Engineer: The target is a hemerythrin-like domain-containing protein from Alphaproteobacteria, and the site is a mostly helical surface with a short loop.

The target sequence is: MTSTIAGTIDGKVVWSDDMSVGCSALDDDHKILIQALNDFIEALENDEGVFVTDGIFMVLLDYTNFHFAREEAIMKACGYAGFEDHVKTHGELKEQLMDARTRYMRNPSPDLEDEIRDFLLSWLQSHILVRDMDYKGRVAASGQDLDSILANI

The starting design, a 67-residue minibinder, is: ISEEELFRPSPENNELAIRRIREALERGDEGEALRLFGRLSKSLPPKAAFDARREILAIYREVEAAQ

Modelled complex:
């Protein structure tokens, strides 16, 4: 596949199968997060105002929390050695995302929108490309019933 | 139908909520549309809230194009 992993192509993230972490449920979460980010970028490009941008931001924040919980459950159940560091990274990313939304809602402006777009692009690329790929081998090798693990959270 | 009942999740109530959001957007009341979407989003599981958001985005663009 020639799609750019982590690449910003015209300012948007493009999913490629090289981004798969070996779990279709988590891959689907990543596709949803990518789509939400791209929807946000498109909304900014179209100057669609706070109705659209905050609506997308709220869904992105809520889905991130949902996804991180599922990811942590799988990493723990599979015995991924980097679990504790990954959970710490999740906490930092959630805090940064919440702070970005609070700043945006307090004083929306074109300069802040550009800053938030760049932050979200970097945030999603860093999570998907670097951090999540680290657990792929362990998840693939574990033999765990991933669907059962996700059903219990 | 009261707002309390409207935001009790069901396929029928979700469709009614989205219709009210469309109606608010059609009359230019983005504040009411945002308020209704906020309540709908809180009532839905995260995947369903994401799907509803994309539907509402499509509605917004359709309404803007007709203006």
């Amino acid at each position: 596949m020639t799609s750019t992993i982590a690449g910003t192509i015209d300012g948007k993230v493009v999913w490629s199968d090289d981004m798969s972490v070996g779990c279709s449920a988590l891959d689907d979460d990543h596709k949803i997060l990518i789509q939400a980010l791209n929807d946000f970028i498109e909304a900014l490009e179209n100057d669609e105002g706070v109705f659209v941008t905050d609506g997308i931001f709220m869904v992105l924040l809520d889905y991130t929390n949902f996804h991180f919980a599922r990811e942590e459950a799988i990493m723990k159940a599979c015995g991924y050695a980097g679990f504790e560091d990954h959970v710490k990274t999740h906490g930092e990313l959630k805090e940064q995302l919440m702070d970005a939304r609070t700043r945006y809602m307090r004083n929306p402006s074109p300069d802040l929108e550009d800053e938030i777009r760049d932050f979200l692009l970097s945030w999603l690329q860093s999570h998907i490309l670097v951090r999540d790929m680290d657990y792929k081998g362990r998840v693939a090798a574990s033999g765990q019933d991933l669907d059962s693990i996700l059903a219990n959270i | 139908i009261s707002e309390e009942e409207l935001f009790r999740p069901s396929p029928e109530n979700n469709e009614l909520a989205i219709r009210r959001i469309r109606e608010a957007l059609e009359r230019g009341d983005e504040g009411e549309a945002l308020r209704l979407f906020g309540r709908l989003s809180k009532s839905l599981p995260p995947k369903a809230a994401f799907d509803a958001r994309r539907e509402i985005l499509a509605i917004y663009r359709e309404v803007e194009a007709a203006q």

How do they meet?

Analyst: All structures and binding effects here are computed predictions, not experimental findings. Binder helices 2, 3 and 4 surround the target's F51. Helix 4 also runs along the site, from target Y63 and F66, past I32 and V59, to the acidic D39 and E48. Each variant is compared with the reference, the best design so far.

Engineer: So if I introduce I56A into the binder, does binding go down?

Analyst: No, it is predicted to hold steady. In helix 4, alanine still touches target F51 as isoleucine does, although binder Y60 loses its hydrogen bond to the target's E48 backbone. The starting design remains the reference.

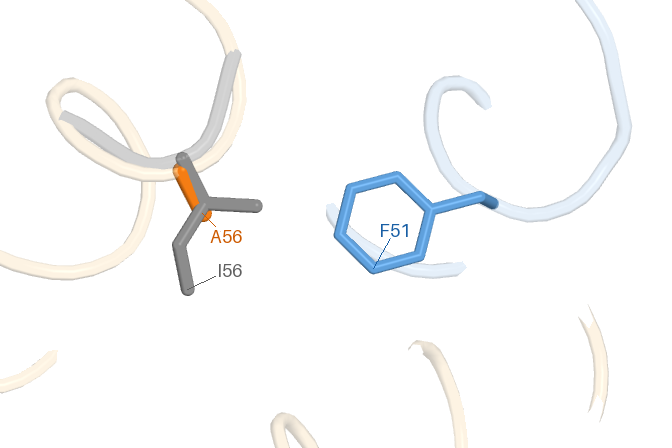
Binder mutation I56A beside target F51, with the old side chain in gray, the new one in orange and target residues in blue. Dashes in these pictures mark polar contacts in a single prediction; the description keeps to bonds found in a majority of the models.

Engineer: Suppose K47F were introduced into the binder. What would happen to its binding?

Analyst: It would probably weaken. The helix 4 lysine rests against target I32. With phenylalanine there is no reliable model of the complex, so contacts cannot explain the loss.

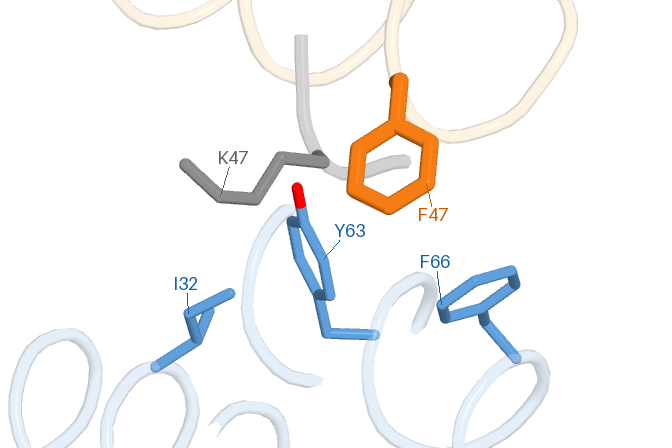
K47F with target I32, Y63 and F66.

Engineer: Can you tell me whether P46Q damages the interface?

Analyst: Yes, binding likely suffers. Binder P46, early in helix 4, lies against the rings of target Y63 and F66. Proline often suits both helix starts and aromatic neighbors, which may matter here, but the glutamine variant cannot be placed with confidence.

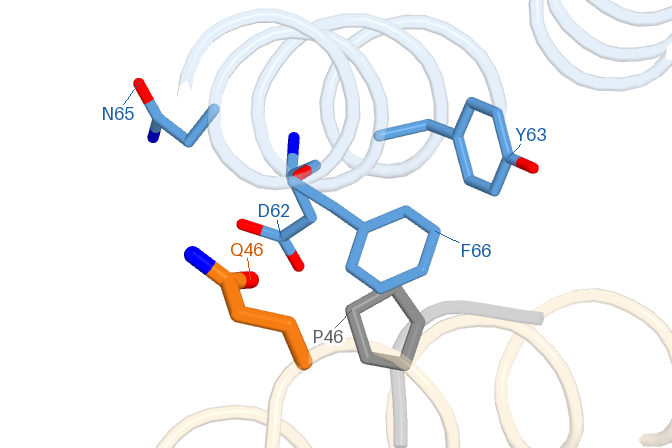
P46Q with target D62, Y63, N65 and F66.

Engineer: Do L25W and R54K together reduce binding to the target?

Analyst: Yes, they reduce predicted binding. In the reference, L25 in helix 2 touches target F51, while R54 in helix 4 meets target Q35 and forms a salt bridge with D39. The variant's placement is uncertain, and neither mutation can be blamed separately.

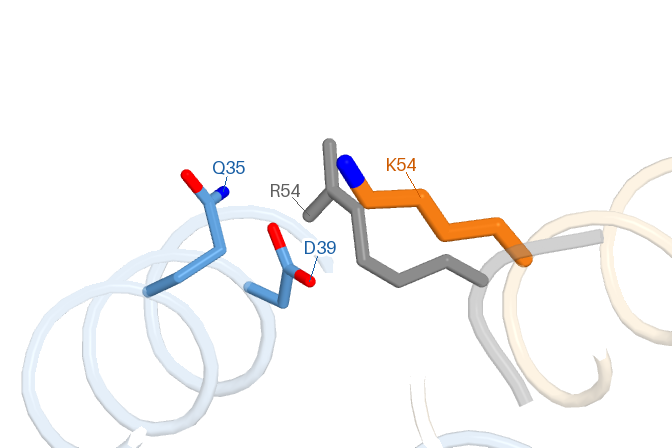
R54K with target Q35 and D39.

Engineer: If I introduce E30F and F50W, does binding go down?

Analyst: Yes, it is expected to drop. Binder E30 in helix 3 contacts target F51, and binder F50 in helix 4 sits among target I32, Q35, A36 and V59. Both replacements add bulk, but without a trustworthy bound structure, crowding at either position is only a guess.

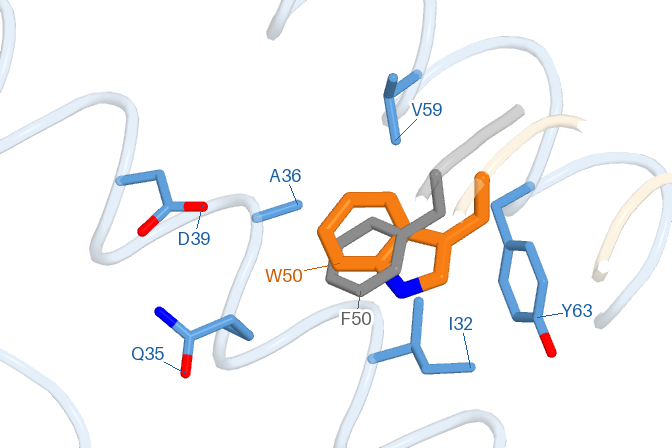
F50W with target I32, Q35, A36 and V59.

Engineer: Suppose L57R were introduced. What would happen?

Analyst: Binding would likely improve greatly. The helix 4 leucine touches only target V52. Arginine keeps that contact, lies against target E42 and forms salt bridges with D39, E42 and E48. Its long stem appears to stand in for leucine while its positive tip reaches the acidic cluster. Binder R53 also gains contact with target F51 and V52, while binder F50 loses target V59. This variant becomes the reference.

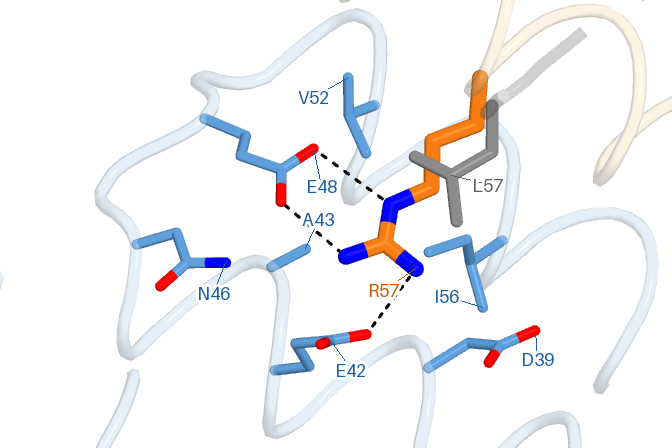
L57R with target D39, E42, E48 and V52.

Engineer: Would you be able to tell me whether F50L damages the interface?

Analyst: Yes, binding likely suffers badly. Leucine keeps target I32 but trades Q35 and A36 for V59 and Y63. Binder R57 loses its bridge to target D39, binder E30 its contact with target F51, and binder Y60 its bond to the target's E48 backbone. A flat ring may seat helix 4 in a way that a branched side chain cannot.

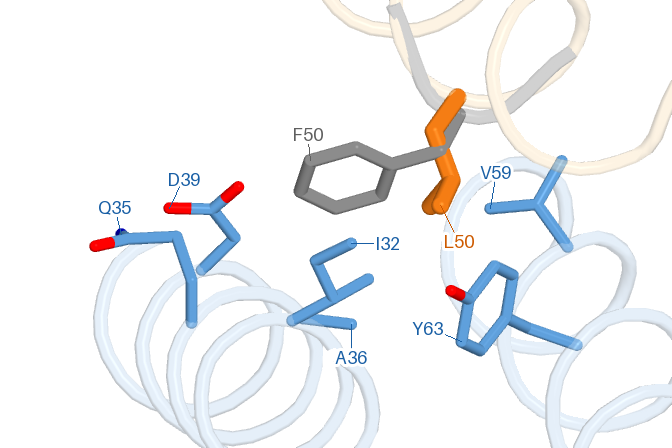
F50L with target I32, Q35, A36, V59 and Y63.

Engineer: Does I56L in the binder reduce binding?

Analyst: No, it increases predicted binding. Both side chains touch target F51, but with leucine, binder I21 also reaches that residue and binder E30 hydrogen-bonds to its backbone. Binder Y60 shifts its backbone bond from target E48 to G49, and binder R53 loses target V52. Moving the side chain's branch point may let the helices settle better around target F51. I56L joins L57R in the reference.

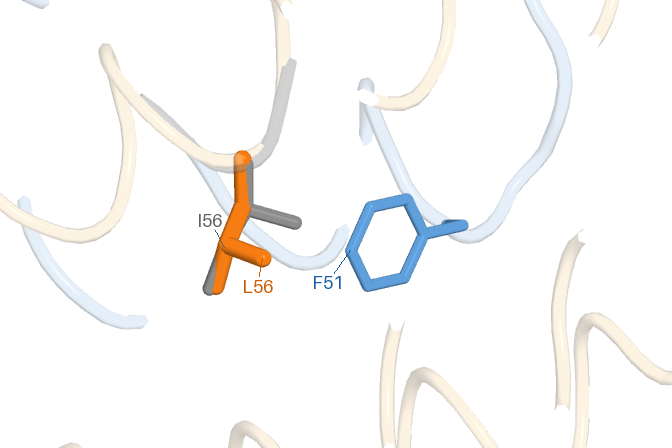
Binder mutation I56L with target F51.

Engineer: So if I introduce I21L and P46R, does binding go down?

Analyst: Yes, it is predicted to drop sharply. The pair alters helix 2's new contact with target F51 and removes the proline against target Y63 and F66. No dependable complex emerges. The result echoes P46Q, though I21L may contribute.

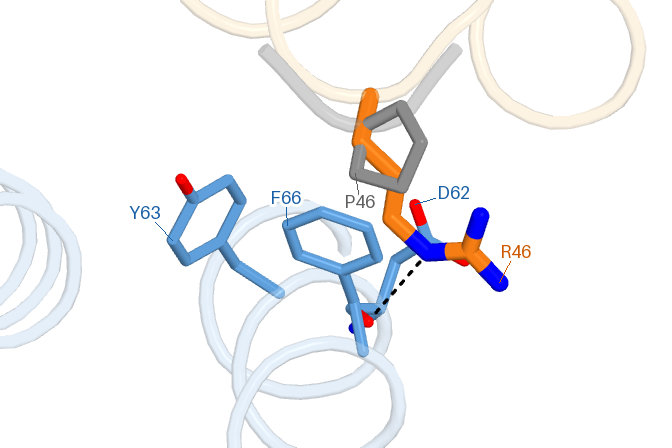
P46R with target D62, Y63 and F66.

Engineer: Suppose F37M and R57K went in together. What would happen to binding?

Analyst: It would probably weaken a great deal. In helix 3, F37 covers target G55, M58 and V59, whereas methionine touches F51 and G55. Lysine at binder position 57 keeps the bridges to target D39 and E42 but misses E48. Binder L34 also moves from target D54 and M58 to V50, and binder E30 loses its bond to the target's F51 backbone. Losing the broad ring, arginine's wider charged tip, or both could be responsible.

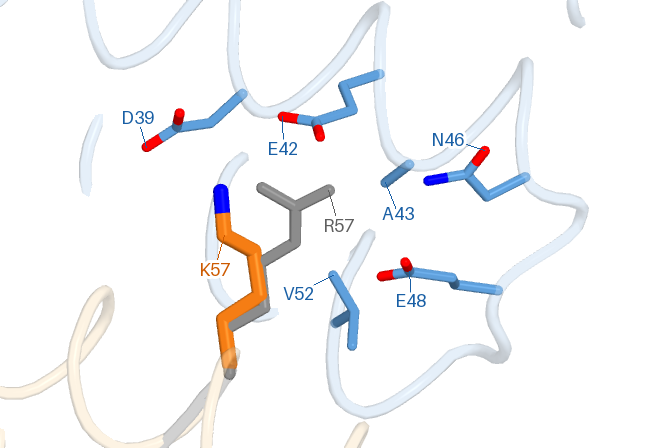
R57K with target D39, E42, E48 and V52.

Engineer: Can you tell me whether A49S with R53M damages the interface?

Analyst: No, the pair likely benefits binding. Both sit in helix 4, where position 49 only grazes target V59 before and after. Binder R53 contacts target F51, G55, I56 and V59 and hydrogen-bonds to the F51 backbone. Methionine gives up that bond, keeps the packing and adds target V52, while binder E30 gains target G49 and V50. An uncharged, flexible side chain plausibly suits this nonpolar patch, but neither mutation is tested alone. Both enter the reference.

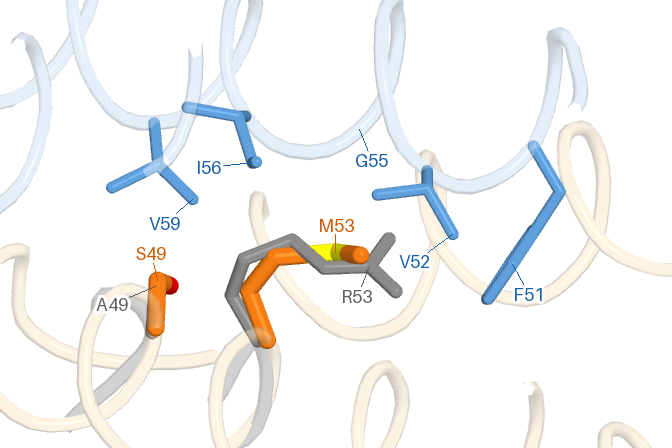
R53M and A49S with target F51, V52, G55, I56 and V59.

Engineer: Do A33S and F50H reduce binding?

Analyst: Yes, they reduce it in the predictions. Serine in helix 3 touches target F51 as alanine does, but brings a polar group to it. Histidine keeps target I32, Q35 and V59, loses A36 and adds a hydrogen bond to Q35. Binder E30 loses target G49 and its bonds to the V50 and F51 backbone. This pair alone cannot show which mutation is costly.

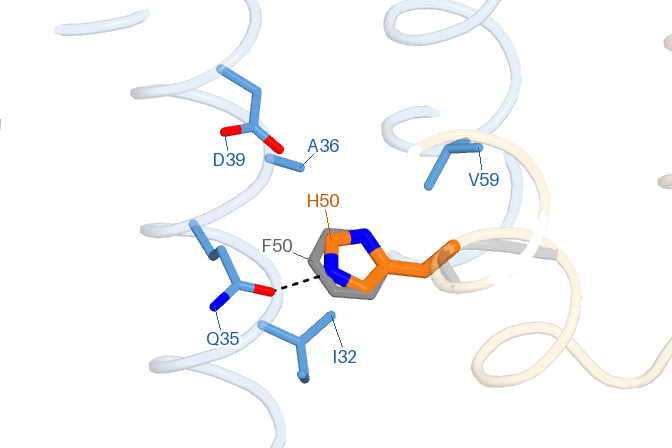
F50H with target I32, Q35, A36 and V59.

Engineer: If I introduce A33K, does binding go down?

Analyst: Yes, modelled binding drops steeply. Lysine still contacts target F51, but binder E30 loses its hold on target G49 and V50. A long, charged side chain probably fits poorly where a small, nonpolar one meets the ring.

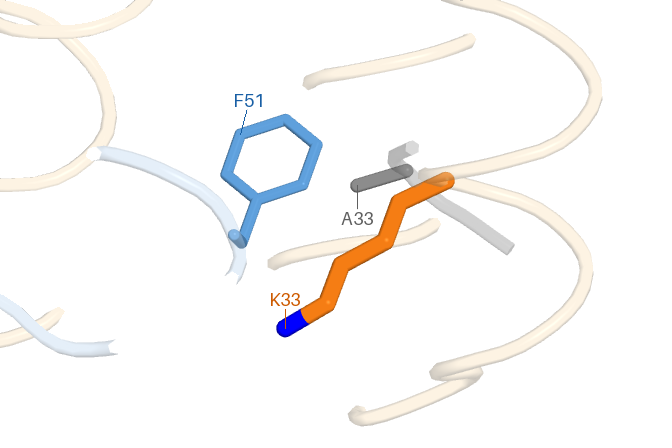
A33K with target F51.

Engineer: Suppose L25Y were introduced. How would binding respond?

Analyst: It would probably be much weaker. Tyrosine retains leucine's contact with target F51, yet binder E30 again loses target G49 and V50. Binder K42 gains a salt bridge to target D62 and binder S49 meets target V59, but binder K47 approaches the like charge of target R70. Such distant changes suggest that the larger ring shifts how the binder sits.

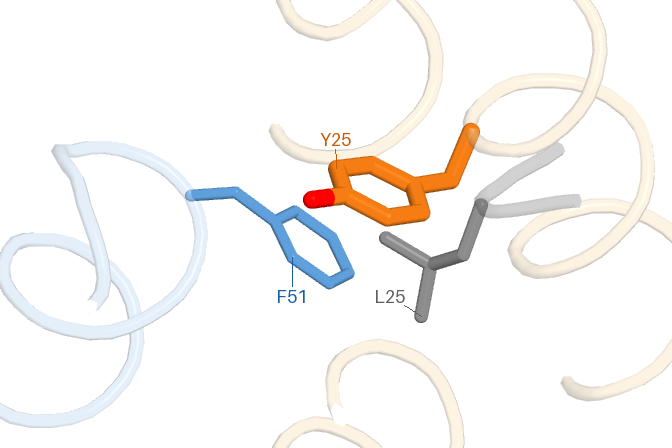
L25Y with target F51.

Engineer: Would you be able to tell me whether F50H alone damages the interface?

Analyst: No, binding likely holds. Histidine keeps phenylalanine's contacts with target I32, Q35, A36 and V59, consistent with a similarly sized ring being enough. Its added hydrogen bond to Q35 brings no clear gain, so the reference keeps F50. This points to A33S, alone or in combination, as the liability in the earlier pair.

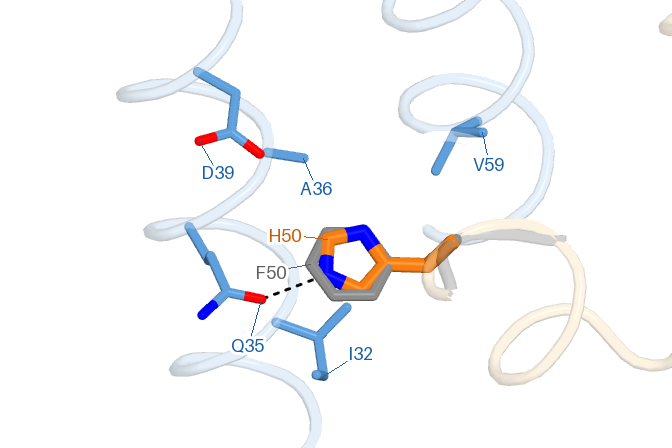
F50H with target I32, Q35, A36, D39 and V59.

Engineer: Does F50H combined with M53F reduce binding?

Analyst: Yes, computed binding falls greatly. Phenylalanine touches the same target residues as methionine, but histidine loses target A36, and binder E30 loses target G49 and V50. Since F50H alone is tolerated, M53F is implicated, at least in this pairing. A rigid ring may fit that patch less well than a flexible chain.

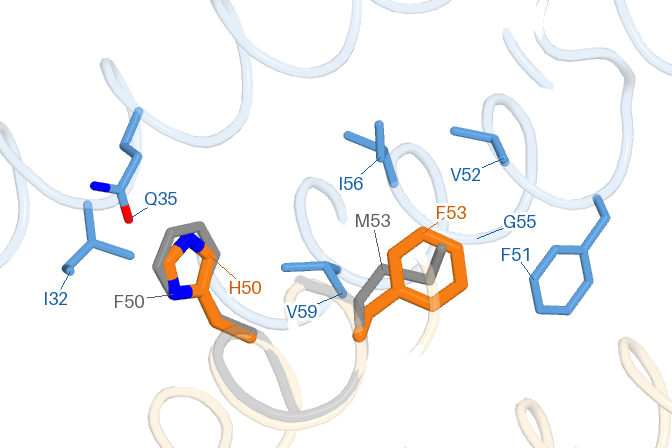
M53F and F50H with target I32, Q35, F51, V52, G55, I56 and V59.

Engineer: So if I introduce Y60R, does binding go down?

Analyst: No, it is expected to hold steady. The helix 4 tyrosine lies against target E48, F51 and V52 and bonds to the G49 backbone, while arginine keeps only V52. Binder E30 loses target G49 and V50 here too, so that loss alone is unlikely to explain the earlier drops. The reference is unchanged.

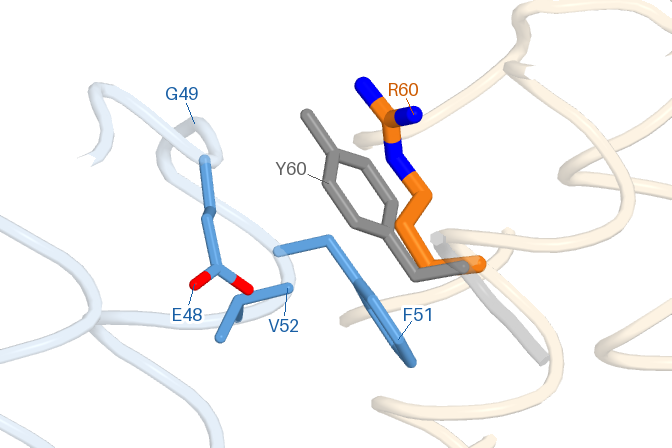
Y60R with target E48, G49, F51 and V52.

Engineer: Suppose K47S and M53F were introduced. What would happen to binding?

Analyst: It would probably weaken. Binder K47 rests on target I32 and Y63, whereas serine only brushes Y63. Phenylalanine keeps most of methionine's contacts but loses target V59, and binder E30 lets go of target G49 and V50. That fits a preference for methionine, though the shorter side chain at 47 may share the cost.

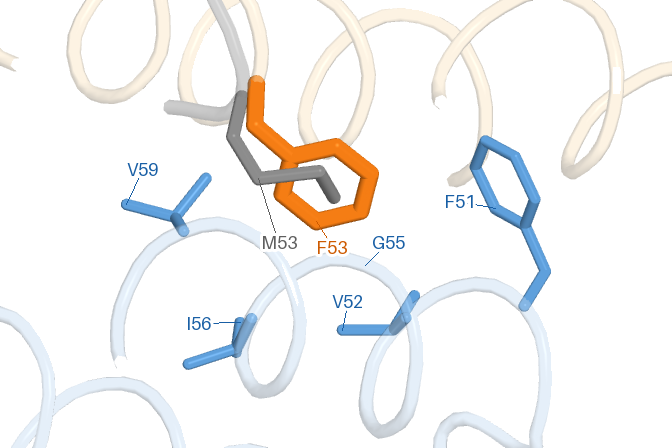
M53F with target F51, V52, G55, I56 and V59.

Engineer: Can you tell me whether Y60L damages the interface?

Analyst: No, binding likely holds. Leucine only skims target E48, F51 and V52 and lacks tyrosine's bond to G49, while binder E30 loses target G49 and V50. As with Y60R, those contacts appear dispensable. With no gain, the reference keeps Y60.

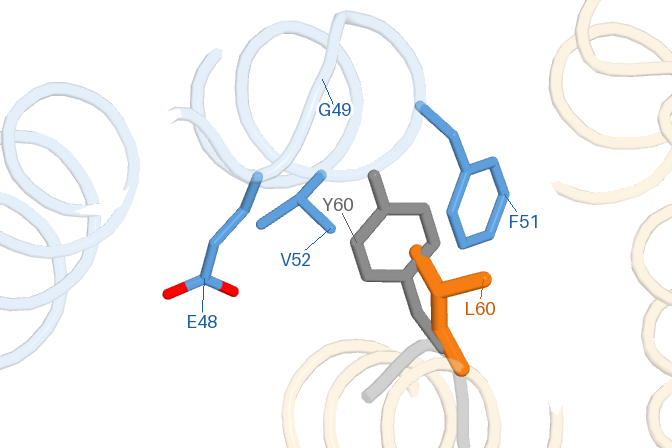
Y60L with target E48, G49, F51 and V52.

Engineer: Which design comes out best overall?

Analyst: The one carrying A49S, R53M, I56L and L57R. It is predicted to bind far better than the start, with a confidently modelled interface.

Its sequence is: ISEEELFRPSPENNELAIRRIREALERGDEGEALRLFGRLSKSLPPKASFDAMRELRAIYREVEAAQ

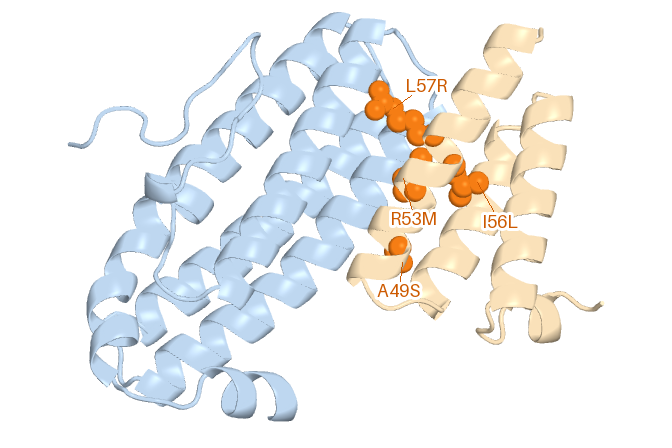
The whole final complex, with the target in pale blue, the binder in pale orange and side chains that differ from the start as orange spheres.

Engineer: What does this target want from a binder?

Analyst: The predictions favor arginine at binder position 57, facing target D39, E42 and E48, with binder R54 and R61 forming further salt bridges. They also favor a close nonpolar fit around target F51, built from binder I21, L25, a small A33, L34 and L56. Methionine at binder position 53, favored together with S49, covers the neighboring patch out to target V59, and binder F37 lies alongside.

At binder position 50, they favor a modest ring, phenylalanine or histidine, against target I32, Q35 and A36. They also favor keeping binder P46 and K47 near target Y63, while binder position 60 tolerates quite different side chains.

In the binder, they disfavor tyrosine at 25, lysine and probably serine at 33, glutamine at 46, phenylalanine at 47 and probably 53, and leucine at 50. Around target F51 especially, touching the same residue is not enough, and the side chain's size and shape appear to decide the fit.